# Binding a mixed polar and nonpolar surface of lactoylglutathione lyase

This site on lactoylglutathione lyase asks a binder to cover nonpolar side chains that lie right beside charged ones. Phenylalanine and leucine share a set of strands with arginine and glutamate, bordered by loops and a helix. Covering such a surface strips water from its polar groups, which then need other partners.

The target sequence is: MELSATRIVTDDVDRLVAFYETVTGASVTRLHELFAELRTSGGTLAVASSRTVPAMGPGVAEAGANRSLVLDFLVGDVDEEYARLRPVLTDVVGEPRDMPWGNRSFLLRDPDGNLVNLFTPVSTVGGAPQI

The starting design is a 94-residue minibinder: SDLFEDNETPNLSPEVLKESKKVADVIMDVVDKVVEQLKKQPGSKKRQKFFRKLKKETLRRYLARKLSLKRLEKIENFFVQVMIELYYANRPHQ

This is the structural model for those sequences.
Amino acid sequence: MELSATRIVTDDVDRLVAFYETVTGASVTRLHELFAELRTSGGTLAVASSRTVPAMGPGVAEAGANRSLVLDFLVGDVDEEYARLRPVLTDVVGEPRDMPWGNRSFLLRDPDGNLVNLFTPVSTVGGAPQI
Amino acid sequence: SDLFEDNETPNLSPEVLKESKKVADVIMDVVDKVVEQLKKQPGSKKRQKFFRKLKKETLRRYLARKLSLKRLEKIENFFVQVMIELYYANRPHQ
């Protein structure tokens, strides 16, 4: 069993592609006007138009409806990414911060409201979380 | 099947005819990609023949002015979804 891709259904492929190109600094491969993919060493994120949904079944997916999806992107230095992205981002959840489990995380939303976590593993206190 | 059922009268304006040609050209390309993906699968010859027949029927109806722009766009959307499914069925992961 393999997870071949995670596919986001959207009403605006160009807008979502532009966001992920900006955030990742990589070129998204456009395979058709309605379909693009971002390949990483850890997985594939696909972006497809809501116009493709009826072929799978009427209404089986809805653009912009995800509120429980988190896309985790491992980055080399999340503070450098934040400094690069801050002038151009419109929907930042918060500045980068150290999490109790040893990651430094920067949370933002894509134009469809999907949560994106850019993170760098760090060792802050070397121990169990303090609650 | 219902792919070619069209309840719309085709619009003959120069702008719509130009857009219809663009969509028809894209359909031909996408179906070729669908067939290319099917060739990677053992025992797919009947499915390859089926999609080649759909390509020919789409072209025939388009040239006969029997497909509205709206119908052509639905045909395109259908073939794009098929292409996506076959593309990931045949891709190595990571």

This binder meets the target mainly through helix 3 and the loop after it. All structures and binding changes described here come from computational prediction, and none is a laboratory measurement. Each variant makes one substitution in the template, meaning the best design up to that point, and is compared with it.

## Helix 1 and the strand surface around target Phe35

V26R replaces a valine in binder helix 1 that only grazes target His32. Predicted binding is essentially unchanged, and the starting design remains the template. Arg26 forms a salt bridge with target Glu33, while binder Val30 settles against target His32 and binder Lys33 hydrogen bonds to the backbone of target Leu31. These added contacts bring no clear benefit, perhaps because exposed polar groups are already well served by water.

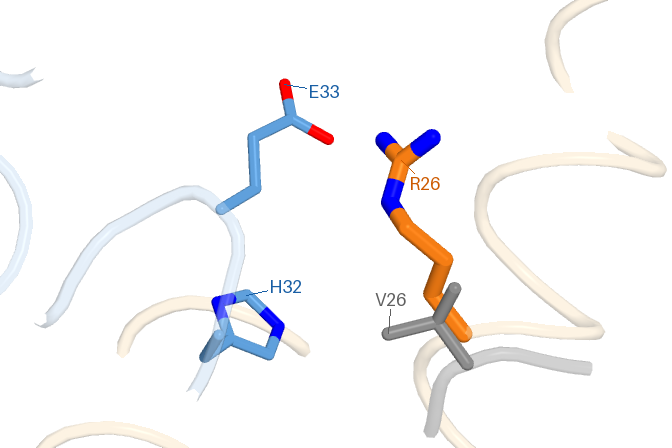
V26R beside target His32 and Glu33, with the old side chain in gray, the new one in orange and target residues in blue. Here and below, any dashes link polar atoms that lie close in one sampled model; the text goes by what most predictions agree on, which may be fewer bonds.

In helix 3, M83F changes a methionine that brushes target Leu31, His32 and Phe35. This variant is predicted to bind better and becomes the template. Phe83 rests against target Phe35, suggesting that a rigid aromatic ring makes a steadier partner for it than a flexible methionine chain.

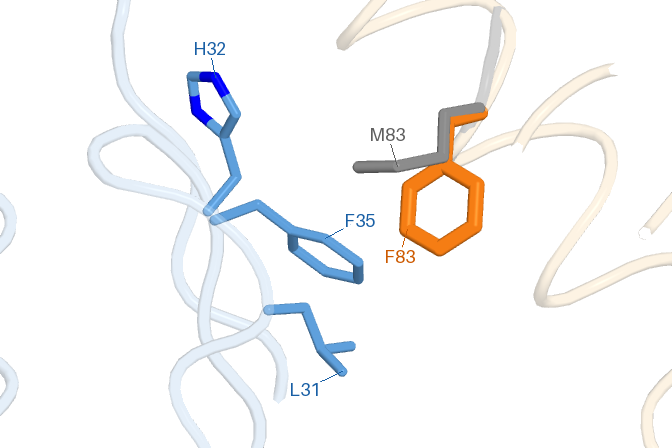
M83F with target Leu31, His32 and Phe35.

Next along the helix, I84W replaces an isoleucine that lies against target Arg7 and Phe35. The calculation strongly disfavors it, so Ile84 stays. The binder can no longer be placed reliably on the target, leaving no new contacts to interpret. A likely cause is that the bulky indole cannot fit the space that isoleucine fills.

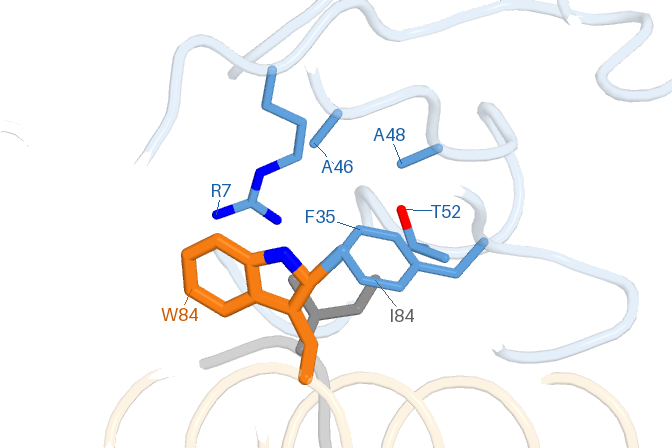
I84W among target Arg7, Phe35, Ala46, Ala48 and Thr52.

Back in helix 1, K33R alters a lysine in marginal contact with target Leu31. The calculation finds little difference, and the template keeps lysine. Arg33 hydrogen bonds to the backbone of Leu31, but lysine makes that bond in some variants too, so arginine probably offers little that is new.

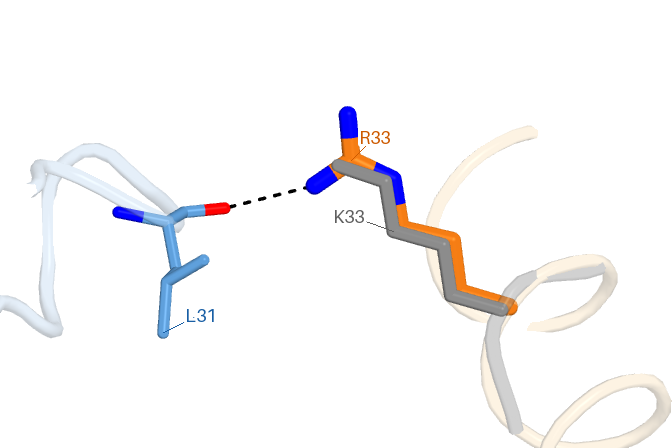
K33R next to target Leu31.

## Helix 3 and its loop, from target Arg7 to Arg39

Binder Tyr87 lies across target Leu31, Phe35 and Glu37 and hydrogen bonds to Glu37 and Arg39. With Y87R, the design is predicted to bind about as well as before, and the substitution is not carried forward. Arg87 keeps the same packing partners and forms a salt bridge with Glu37, but brings positive charge near target Arg39. Elsewhere, binder Glu76 pairs with target Arg51, while binder Tyr88 and Arg91 lose their packing against target Ser4 and Arg39, respectively. The gains and losses plausibly cancel.

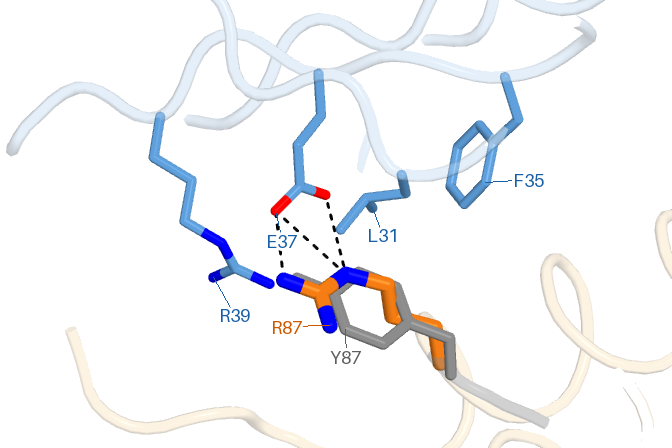
Y87R facing target Leu31, Phe35, Glu37 and Arg39.

Q81R replaces a glutamine that hydrogen bonds to target Arg7 and fits against Thr52, Ala55 and Met56 of the target helix. The variant is predicted to bind far worse and is set aside. No dependable bound arrangement emerges. The longer side chain probably crowds this space while putting a positive charge beside that of Arg7.

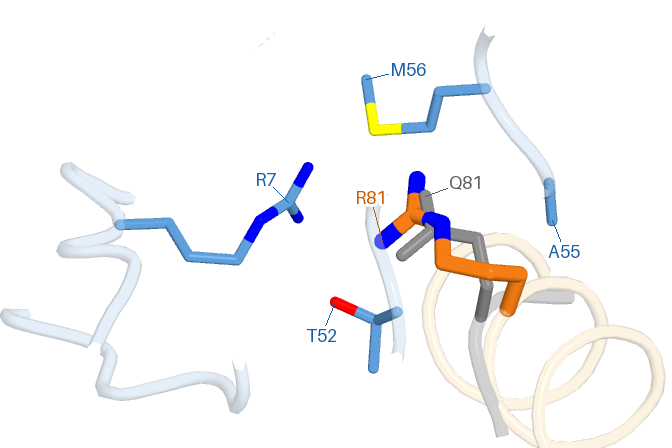
Q81R with target Arg7, Thr52, Ala55 and Met56.

In the loop after helix 3, R91W removes an arginine that pairs with target Glu37, hydrogen bonds to Thr44, and touches both Thr44 and the like-charged Arg39. The computed outcome is neutral, leaving Arg91 in place. Trp91 lies against target Ser4 and Arg39. Ring packing and relief from repulsion may make up for the lost polar bonds.

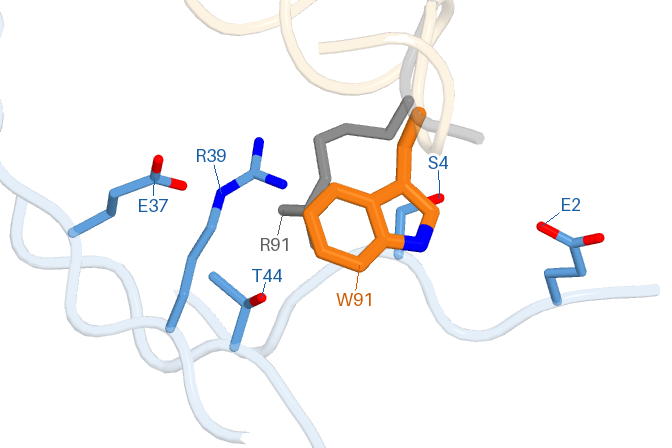
R91W near target Glu2, Ser4, Glu37, Arg39 and Thr44.

F83L exchanges the binder ring that meets target Phe35 for a branched aliphatic side chain. It is disfavored by the calculation, and Phe83 is retained. Leu83 has no persistent contact with the target, and binder Tyr87 loses its hydrogen bond to target Arg39, although binder Val30 and Glu76 gain contacts with target His32 and Arg51. Since methionine also ranks below phenylalanine, this position seems to need the ring's shape and reach as well as nonpolar character.

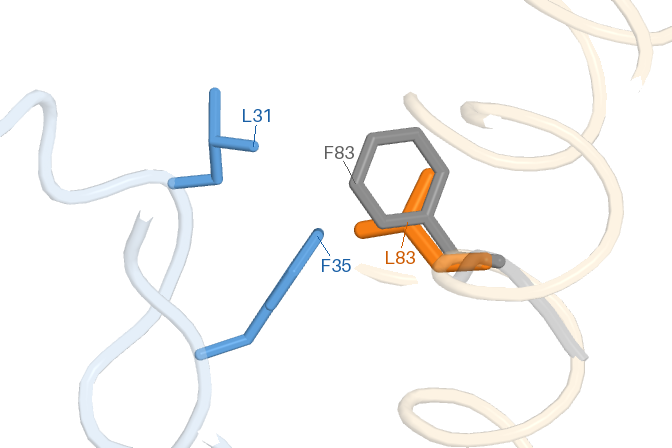
F83L beside target Leu31 and Phe35.

## The target helix and the neighboring His32 to Leu34 segment

Q81N shortens by one methylene the glutamine that spans target Arg7, Thr52, Ala55 and Met56. Predicted binding is worse, so glutamine stays. Asn81 still hydrogen bonds to Arg7 and touches Ala55, but no longer reaches Thr52 or Met56. That lost packing is the likely cost, and a salt bridge gained between binder Glu76 and target Arg51 does not make up for it.

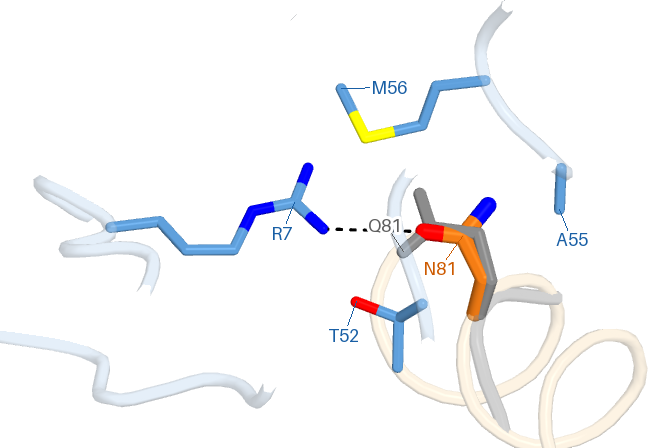
Q81N between target Arg7 and helix residues Thr52, Ala55 and Met56.

A helical turn earlier, N77G removes an asparagine side chain that leans on target Arg51. The calculation favors this variant, which becomes the template and carries N77G+M83F. Gly77 only skims target Leu34, Arg51 and Thr52, but its surroundings adjust. Binder Glu73 now packs against Arg51 and makes a backbone hydrogen bond with it, and binder Val30 meets target His32. Binder Glu76 loses its hydrogen bond to His32, and binder Glu85 its salt bridge to target Arg7. Glycine usually destabilizes a helix, so the benefit may come from making room for the surfaces to settle together.

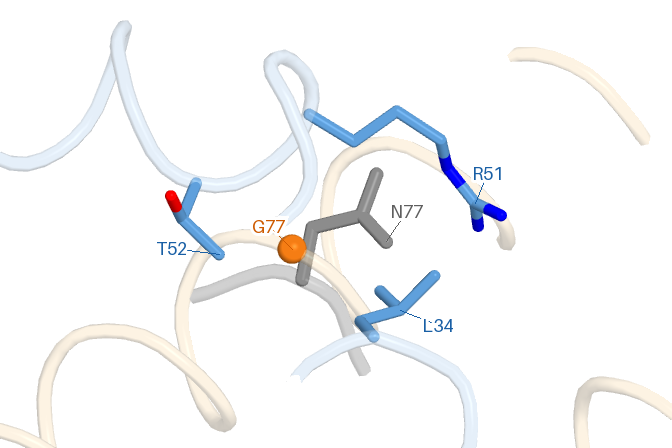
N77G opposite target Leu34, Arg51 and Thr52.

V80I adds a carbon to a valine nestled among target His32, Leu34 and Thr52. The variant is predicted to bind worse and is dropped. Ile80 touches the same residues, but binder Lys33 and Glu73 lose their backbone-mediated hydrogen bonds with target Leu31 and Arg51, and binder Tyr88 parts from target Ala46. Glu73 forms a salt bridge with Arg51 instead. These scattered changes suggest that the extra bulk nudges the binder out of its seat.

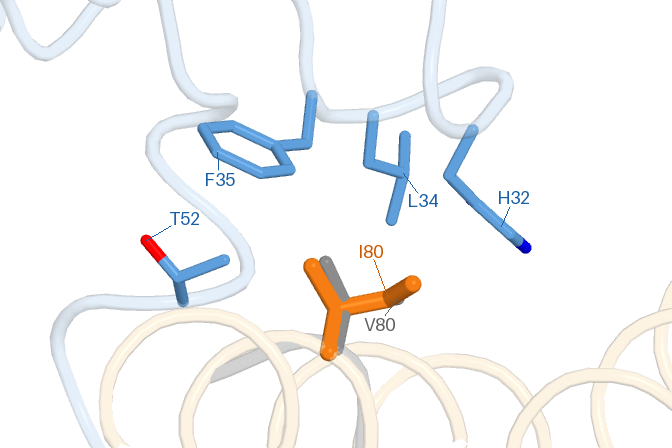
V80I among target His32, Leu34, Phe35 and Thr52.

Q81H puts an imidazole ring in place of the amide that bonds to target Arg7 alongside Thr52, Ala55 and Met56. The calculation disfavors it, and the template is unchanged. His81 keeps Ala55 and Met56 but loses both Thr52 and the Arg7 hydrogen bond, while binder Arg91 gains a bond to the backbone of target Ser4. The ring probably cannot position an acceptor where glutamine does.

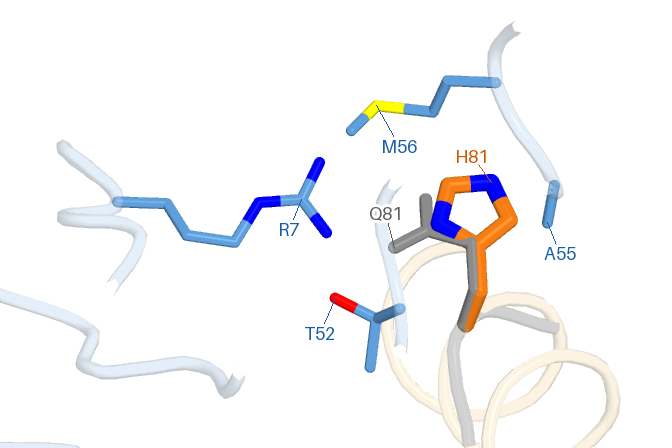
Q81H surrounded by target Arg7, Thr52, Ala55 and Met56.

## Around the target charges Glu33, Arg51 and Arg7

V26R is now made in the N77G+M83F template, where Val26 sits against target His32. Here it is predicted to bind better, and it joins the template. Arg26 packs against target Glu33 without a salt bridge and lies near the like-charged target Arg51, while binder Lys33 loses its bond to the backbone of target Leu31. These contacts do not explain the gain. The contrast with the neutral result in the starting design suggests that a substitution's value depends on how the rest of the binder sits.

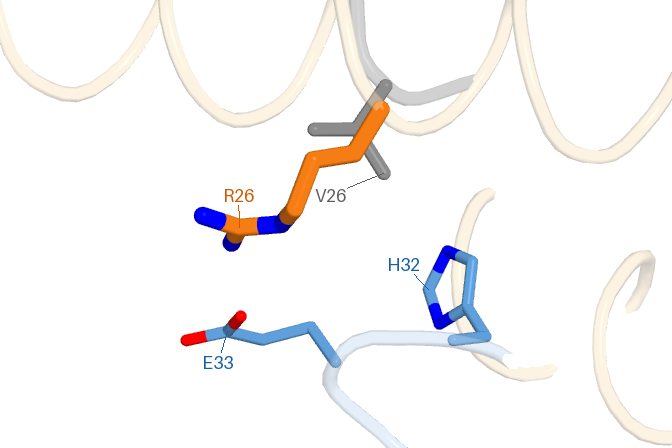
V26R in the N77G+M83F template, with target His32 and Glu33.

G77Q restores a side chain where glycine lightly contacts target Leu34, Arg51 and Thr52. Predicted binding is far worse, and Gly77 is kept. Gln77 lies on Arg51, as asparagine does in earlier variants, and binder Glu73 and Glu76 lose their packing against target Arg51 and Leu34. Hydrogen bonds return from binder Lys33 to the target Leu31 backbone and from Glu76 to target His32. Both amide side chains may act as spacers that prevent the fit glycine allows.

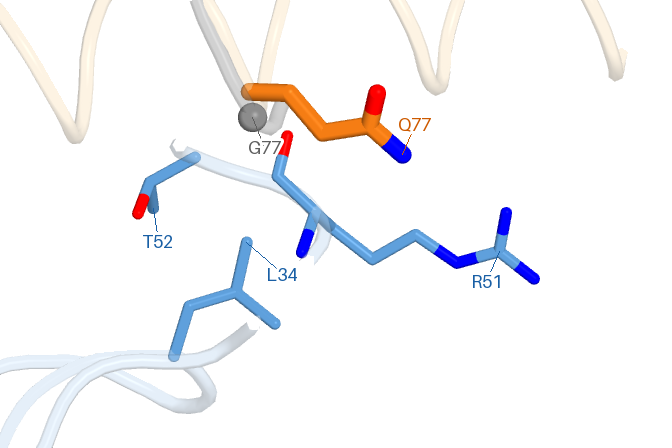
G77Q facing target Leu34, Arg51 and Thr52.

Q81E gives a negative charge, with almost no change of shape, to the residue that bonds to target Arg7 and touches Thr52, Ala55 and Met56. The calculation rates it level with the template, which retains glutamine. Glu81 preserves the packing and forms a salt bridge with Arg7, whose benefit may be offset by the cost of dehydrating a carboxylate. Across the variants here, what seems to count is glutamine's length combined with an oxygen that can face Arg7.

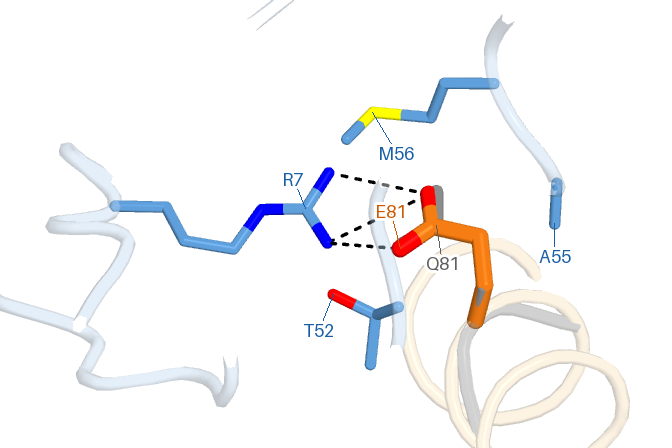
Q81E with target Arg7, Thr52, Ala55 and Met56.

R26K keeps the positive charge of the arginine that lies against target Glu33 and near Arg51. The variant is predicted to bind worse, so Arg26 stays. Lys26 also packs against Glu33 and adds a salt bridge to it, while binder Glu76 comes close to that same negative charge. This repulsion, or the loss of arginine's broad guanidinium group, may contribute, but the contacts leave the cause uncertain.

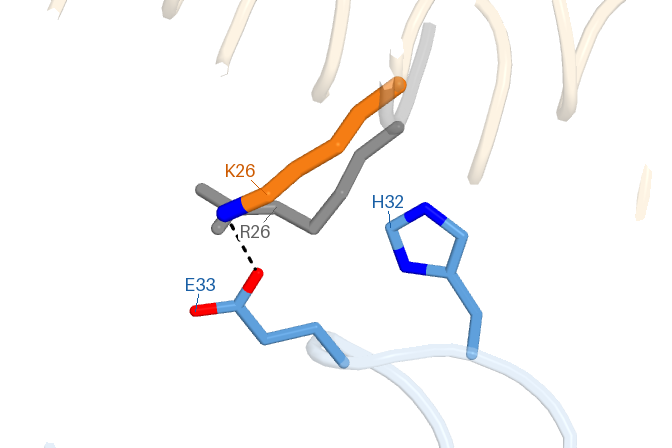
R26K beside target His32 and Glu33.

## The interface as a whole

The best design overall carries V26R+N77G+M83F. It is predicted to bind far better than the starting design, and its interface is modelled with confidence.

Its sequence is: SDLFEDNETPNLSPEVLKESKKVADRIMDVVDKVVEQLKKQPGSKKRQKFFRKLKKETLRRYLARKLSLKRLEKIEGFFVQVFIELYYANRPHQ

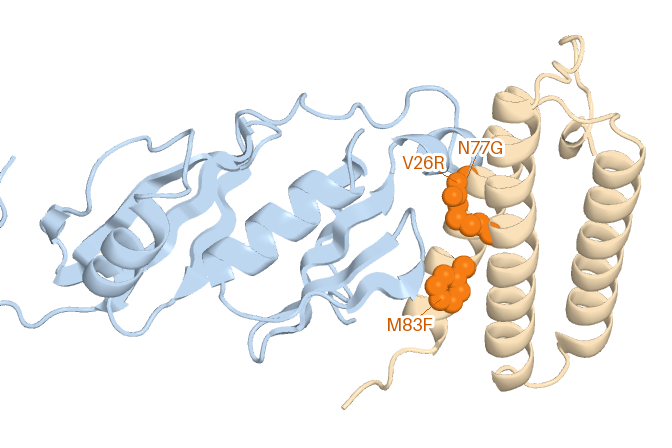
The whole final complex, with the target in pale blue, the binder in pale orange and the side chains that differ from the start as orange spheres.

The predictions favor a closely fitted helix 3 as the core of the interface. Binder Phe83, Ile84, Tyr87 and Tyr88 gather around target Phe35, with an aromatic ring preferred at 83 over methionine or leucine. Tyr88 also hydrogen bonds to target Glu37, though no variant tests it. Toward the target helix, the calculation prefers glycine at binder position 77, valine at 80, and glutamine or glutamate at 81 to engage target Arg7. In helix 1, arginine is favored at 26 once Gly77 and Phe83 are present. Positions 33 and 87 tolerate arginine, and 91 tolerates tryptophan, without predicted gain.

The predictions argue against amide side chains at 77, added bulk at 80 or 84, lysine in place of Arg26, and a shorter, ring-shaped or positively charged residue at 81. They also give little reason to pursue salt bridges for their own sake, since at this site the fit of a side chain appears to matter more than an extra charge pair.